An arginine projects from a loop of the target, a putative restriction endonuclease domain-containing protein from Actinomycetota, placing a positive charge beside a strand rich in valine and leucine.

The target sequence is: MEVMTSGRTPTAGSGPMTVSDLGGMPNDGRRYELIDGVLVVSPAPGTRHQSVVGKLFAILDAACPPNLAVIIAPYAVRDGDSVELQPDVLVGNVDDFTAQDLPTPPLLAVEVLSPSTALHDLNTKKAAYERLSVPSYWIIDPTAVTFTVFELEDGRYVEKATVAGSESLVVQLPYPVEVTPVDLLGPFR

The starting design, an 88-residue minibinder, is: RIYNVLIFDPPDEELLLLLAKFLKNILPNFDFDDDDDDDDDDDELVVTFSDDDGEIITFSLNFDDFSEDMTAEELYEILRKALERARQ

Here is the predicted structure of the unmutated complex.
């Protein structure tokens, strides 16, 4: 048995866990993800987090073209047997979904930050979506009340915009929508 | 093989029991052969979590310390003791 303490942000190493190993995990409110064979366990989301998810779903769904679908977590995005991600909100082509999962990259992945996972969402999950070639990645920070858009350019995410509070941003990918960060908080401002 | 687990809160009893059940399910695949040229002999579980103060803590368990006939409860106690030691 070995014990060590570090002041660094955890970095996921490569590991041998597979998607089938996740099949044994319970439905207990925690989120279980797999990033290149590493099991990542996140706590149940709080009220502000879920308000943002719900409000964003409504905005995306209202504008969603008929060939696309908006899905919310828990729902698996998979790449082979070594990656299972569960973005808070995703947009994908209807024809790409199976009855159980999305085995190809979505057009959009969205992560809503929580205090415990913020650095992971900004670093490790961003890199994971980048490696999957997800064209657009959004980060919403309910604490700072910000909305940040990343888009792929030459295989790398480029921050296209960040807006805060009552500022609005019209994004064009995956389709035109207007987002105002403070509105996503709903009654929990 | 190294089985890495990253947990964004201190693990509670329920999560340790889940990890114990996970270990129980993979132990039959563990190679107990004494042949030293096999990388399977150094399999380990590495758990990384943040504690209540935000400190990043890692502990590991080498699979040589386990046997395939251990119960999930026995594996849980090993995990619990490792976690307790890691928090000191």
């Amino acid at each position: 048995m070995e014990v060590m303490t570090s002041g660094r942000t955890p970095t996921a190493g490569s590991g041998p866990m597979t998607v089938s190993d996740l099949g044994g995990m319970p439905n207990d409110g925690r989120r279980y993800e797999l990033i290149d064979g590493v099991l990542v366990v996140s706590p149940a989301p709080g009220t502000r987090h879920q308000s943002v998810v719900g409000k964003l779903f409504a905005i995306l769904d209202a504008a969603c073209p008929p060939n696309l679908a908006v899905i919310i977590a828990p729902y698996a995005v998979r790449d082979g047997d070594s990656v299972e991600l569960q973005p808070d909100v995703l947009v994908g082509n209807v024809d790409d979904f199976t009855a159980q999962d999305l085995p190809t990259p979505p057009l959009l992945a969205v992560e809503v930050l929580s205090p415990s996972t913020a650095l992971h969402d900004l670093n490790t999950k961003k890199a994971a979506y980048e490696r999957l070639s997800v064209p657009s990645y959004w980060i919403i920070d309910p604490t700072a009340v910000t909305f940040t858009v990343f888009e792929l350019e030459d295989g790398r995410y480029v921050e296209k915009a960040t807006v805060a509070g009552s500022e609005s941003l019209v994004v064009q990918l995956p389709y035109p929508v207007e987002v105002t960060p403070v509105d996503l908080l709903g009654p929990f401002r | 093989r190294i089985y890495n687990v990253l947990i964004f809160d201190p693990p509670d009893e329920e999560l340790l029991l889940l990890l114990a059940k996970f270990l129980k399910n993979i132990l039959p695949n563990f190679d107990f052969d004494d042949d030293d040229d096999d990388d399977d002999d150094d399999d380990e579980l590495v758990v990384t979590f943040s504690d209540d103060d935000g400190e990043i803590i890692t502990f590991s368990l080498n699979f040589d310390d386990f046997s395939e006939d251990m119960t999930a409860e026995e594996l849980y106690e090993i995990l619990r003791k490792a976690l307790e030691r890691a928090r000191q």

That arginine, Arg30, forms a salt bridge with binder Asp12. The binder's first strand pairs with target Leu39 and Val41, its first helix lies alongside, and its third strand follows the target's N-terminus. All structures here are computed, and every binding outcome is inferred from them, not measured. Each variant is made from the parent, the best binder so far.

What follows from D9E with V46E? Binder loop residue Asp9 rests against target Pro43, while Val46 makes no lasting contact.

Prediction: Binding is improved, and this variant becomes the parent. The pose shifts, and Glu9 keeps Pro43 while forming a salt bridge with Arg30, which Asp12 releases. The longer acid plausibly reaches the arginine more easily, though neither mutation is tested alone.

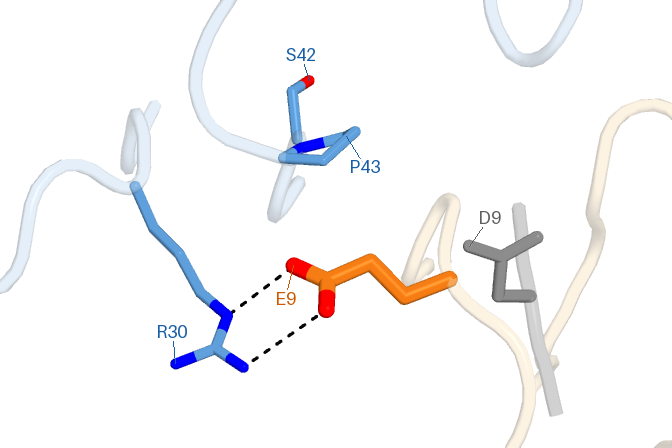
D9E near target Arg30 and Pro43 (blue), with the old side chain (gray) overlaid on the pose of the new one (orange). In every panel, a dashed line is a polar contact in that particular model; the description keeps to bonds found in a majority of the models.

How does L18V with D33L fare? Leu18, in the binder's first helix, touches target Pro26 and Tyr32; Asp33 has no steady partner.

Prediction: A gain is predicted, and both mutations are kept. Val18 holds the same neighbors in a shifted pose, while binder Asp12 regains Arg30 and Leu15 meets target Val41. A smaller side chain may let the helix settle better, but D33L could also contribute.

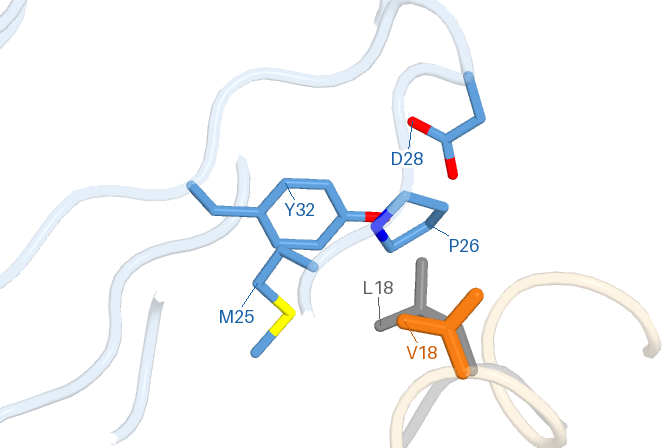
L18V beside target Pro26 and Tyr32, with the old binder overlaid on the new pose.

What do L6I, E44R and N62R do together? Binder Leu6 makes backbone hydrogen bonds with target Leu39 and Val41, Glu44 lies near target Glu2, and Asn62 has no regular contact.

Prediction: Predicted binding is improved, giving a new parent. Ile6 keeps the bonds and adds packing against target Val38; neither arginine finds a steady partner. Isoleucine's preference for strands may help, as may removing the repulsion between the glutamates.

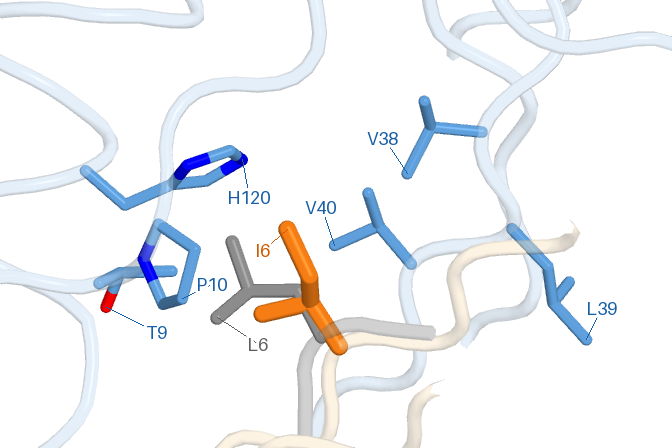
L6I alongside target Val38, Leu39 and Val40.

What about F8L, D39G and I78T? Binder loop residue Phe8 nestles among target Val40, Ser116, Thr117 and His120, and its backbone hydrogen-bonds to Val41 and Ser116. Asp39 and Ile78 do not engage the target.

Prediction: Binding is essentially unchanged, so the parent stays. Leu8 keeps the hydrogen bonds and most of the packing, suggesting that the ring is dispensable.

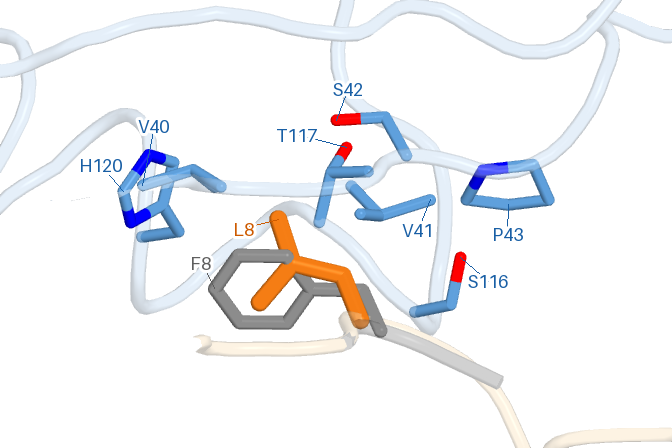
F8L among target Val40, Ser116, Thr117 and His120.

And if the same Phe8 changes through F8H, paired with T58I? Thr58, in the binder's third strand, only grazes target Met4.

Prediction: There is no appreciable change. His8 retains the backbone bonds and touches target Thr117 and His120. Ile58 pairs with the Met4 backbone and meets target Arg8 and Pro10, yet these additions bring no net benefit.

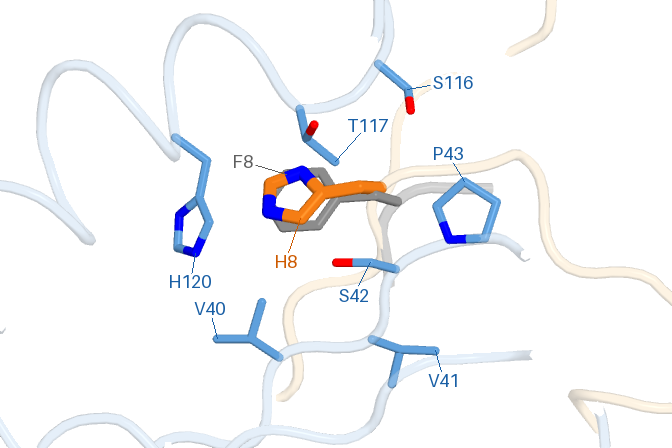
F8H near target Val41, Thr117 and His120.

How does F8N with S60M compare? Phe8 again starts in its niche, and binder Ser60 pairs with the backbone of target Glu2.

Prediction: Predicted binding holds level. Met60 keeps that pairing and adds packing against Glu2. Asn8 gives up the ring's packing, hydrogen-bonds to target Ser42 and preserves the Val41 bond, so the backbone may matter most here.

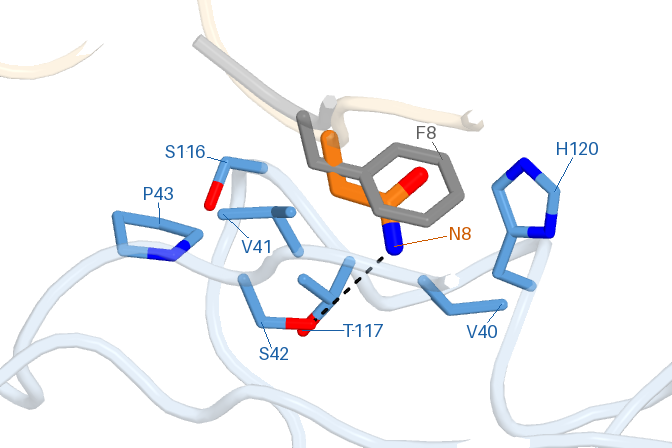
F8N beside target Val41 and Ser42.

What happens when F8L comes with N25R and D40E? Unlike Phe8, binder Asn25 and Asp40 have no persistent target contacts.

Prediction: The variant roughly matches the parent. Leu8 fills much the same niche, and Arg25 reaches target Gly24 and hydrogen-bonds to the Asp21 backbone, without evident advantage.

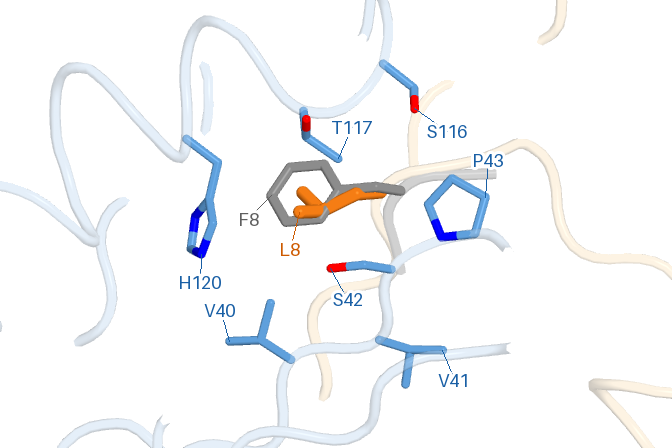
F8L with target Val40, Ser42, Thr117 and His120.

What results from I2R, V5F and F8P? In the binder's first strand, Ile2 brushes target Gly15 and Pro16, and Val5 touches Leu39; just beyond, Phe8 bonds to Val41.

Prediction: Binding is reduced. The pose shifts, Arg2 has no steady contact, and Phe5 still touches Leu39. Pro8 lies against target Val41, Ser42 and Pro43 without the backbone bonds, and binder Glu9 loses Arg30. Proline, lacking an amide hydrogen, probably disrupts strand pairing, although the other mutations may share responsibility.

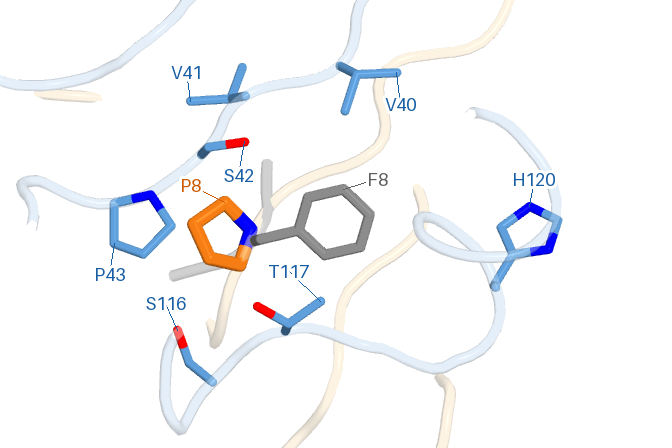
F8P near target Val41, Ser42 and Pro43, with the old binder overlaid on the new pose.

What is the effect of D12E with L15Y? Binder Asp12 pairs with the charge of Arg30, and helical Leu15 sits against target Arg30 and Val41.

Prediction: A large loss is predicted. Glu12 forms no salt bridge, and Tyr15 keeps Arg30 but leaves Val41. The bulky, more polar tyrosine may fit poorly against the hydrophobic strand, and the longer acid may misplace its charge.

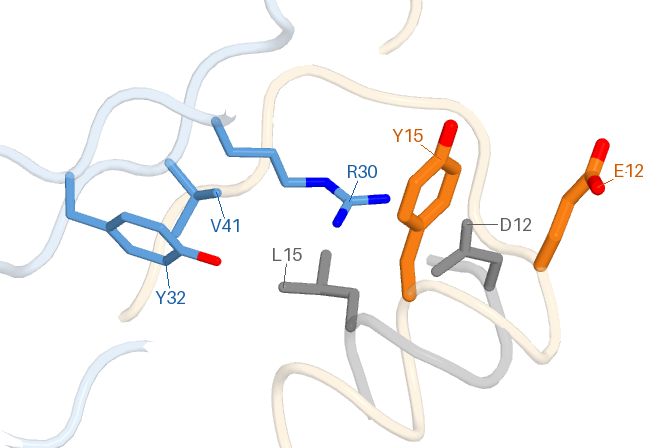
L15Y and D12E around target Arg30, Tyr32 and Val41.

Where do V18M, N29Y and I57L lead? Binder Val18 touches target Pro26 and Tyr32, while Asn29 and Ile57 skim target Asp21 and Thr5, respectively.

Prediction: They lead to a predicted loss. Met18 additionally reaches Val41, but the pose shifts, separating binder Asp12 from Arg30 and Leu15 from Val41. Tyr29 and Leu57 have no steady partners. The long methionine may displace the helix.

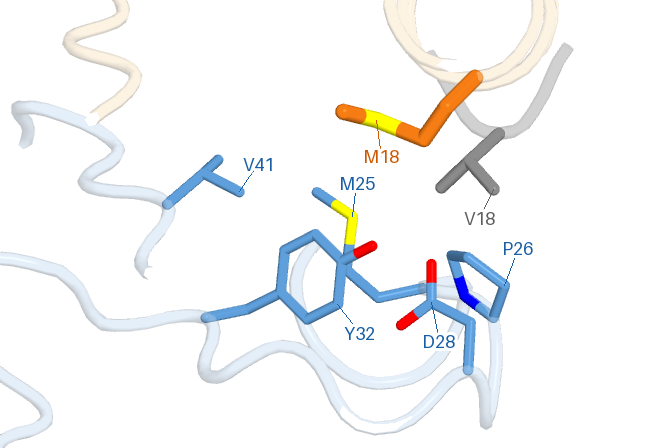
V18M near target Pro26, Tyr32 and Val41, with the old binder overlaid on the new pose.

How do P10E, F22L and I26L affect binding? On the binder's helix, Phe22 covers target Met17, Asp21, Met25 and Leu39, and Ile26 touches Asp21. Loop residue Pro10 has no lasting contact.

Prediction: Predicted binding is about unchanged. Leu22 retains only Met17, Leu26 keeps Asp21, and Glu10 stays unengaged. New packing of binder Leu15 against Tyr32 and Val18 against Met25 may compensate.

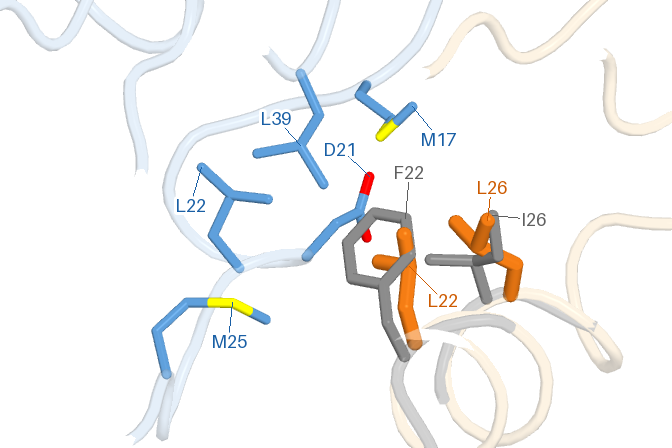
F22L and I26L facing target Met17, Asp21, Met25 and Leu39.

What does F8L do alongside N29K? Phe8 occupies its niche by target His120, and binder Asn29 just reaches target Asp21.

Prediction: Neither gain nor loss emerges. Leu8 preserves the Val41 bond, and Lys29 forms a salt bridge with Asp21, perhaps too exposed to water to add much.

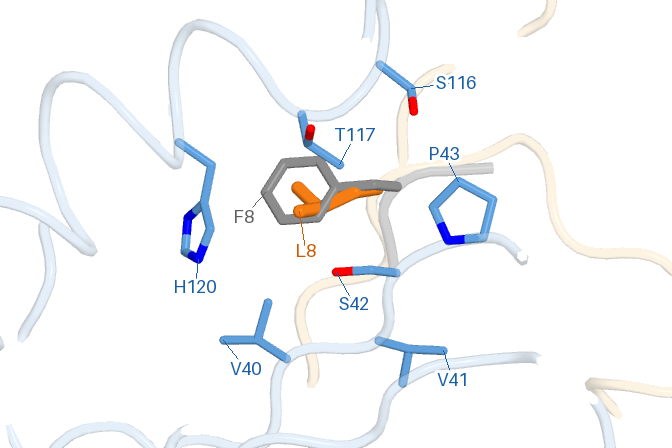
F8L next to target Val40, Val41 and His120.

What of N4I, F8H and L15Y? Binder Asn4 touches target Val38 and bonds to the Leu39 backbone, Phe8 bonds to Val41, and Leu15 contacts Arg30 and Val41.

Prediction: Predicted binding is reduced. Ile4 adds target Thr11, and His8 keeps the Val41 bond. Tyr15 hydrogen-bonds to target Tyr32 but again leaves Val41, and binder Asp12 loses its salt bridge. Since His8 is tolerated in an earlier variant, tyrosine is the likeliest cause.

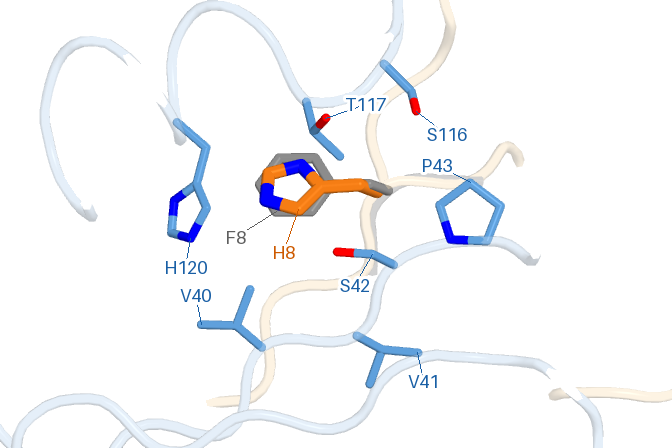
F8H among target Ser116, Thr117 and His120.

How does E55N with R85W turn out? Arg85, in the binder's second helix, touches target Met1; Glu55 has no steady partner.

Prediction: Binding stays much the same. Trp85 rests on target Val3 instead, and Asn55 remains unengaged, which suggests an even exchange.

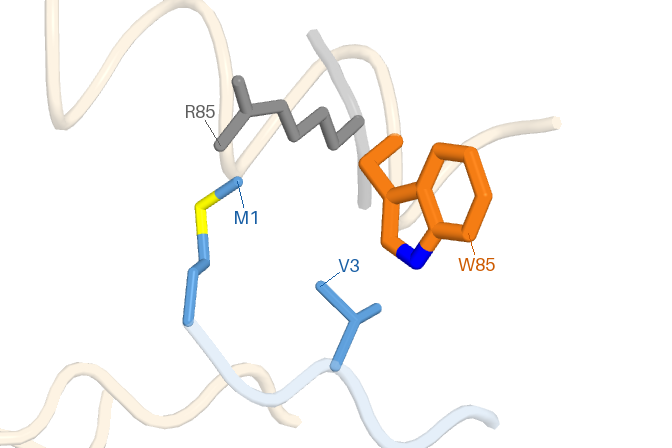
R85W beside target Met1 and Val3.

What comes of V18M, T48N and I57V? Binder Val18 contacts target Pro26 and Tyr32, Thr48 touches Pro10, and Ile57 grazes Thr5.

Prediction: The result is a predicted loss. Asn48 and Val57 keep those contacts, but Met18 trades Tyr32 for target Met25. Binder Phe22 loses Met25 and Leu39, and Ile26 loses Asp21. Methionine again seems to unsettle the helix, though it is never tested alone.

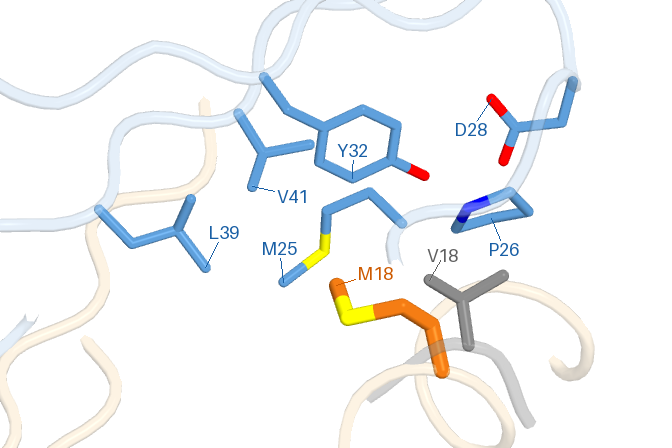
V18M among target Met25, Pro26 and Tyr32.

The best design is the third variant, carrying L6I, D9E, L18V, D33L, E44R, V46E and N62R. Its interface is modelled confidently, with a large predicted gain over the start.

Its sequence is: RIYNVIIFEPPDEELLLVLAKFLKNILPNFDFLDDDDDDDDDDRLEVTFSDDDGEIITFSLRFDDFSEDMTAEELYEILRKALERARQ

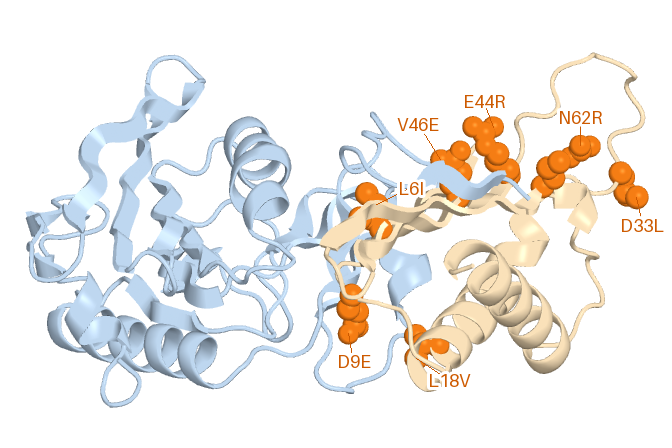
The final complex, with the target pale blue, the binder pale orange and the mutated side chains as orange spheres.

Against this target, the predictions favor backbone pairing between binder positions 4, 6 and 8 and target Leu39 and Val41, with a branched hydrophobic residue at 6. They also favor binder Glu9 and Asp12 around target Arg30, and a helix presenting leucine at 15, compact valine at 18 and a hydrophobic side chain at 22. Position 8 accepts phenylalanine, leucine, histidine or asparagine, while extra contacts with the target's N-terminus or Asp21 show no predicted benefit. Because mutations come in groups, individual preferences remain inferences, but the choices to avoid appear to be proline at 8, tyrosine at 15, methionine at 18, and possibly glutamate at 12 or 44.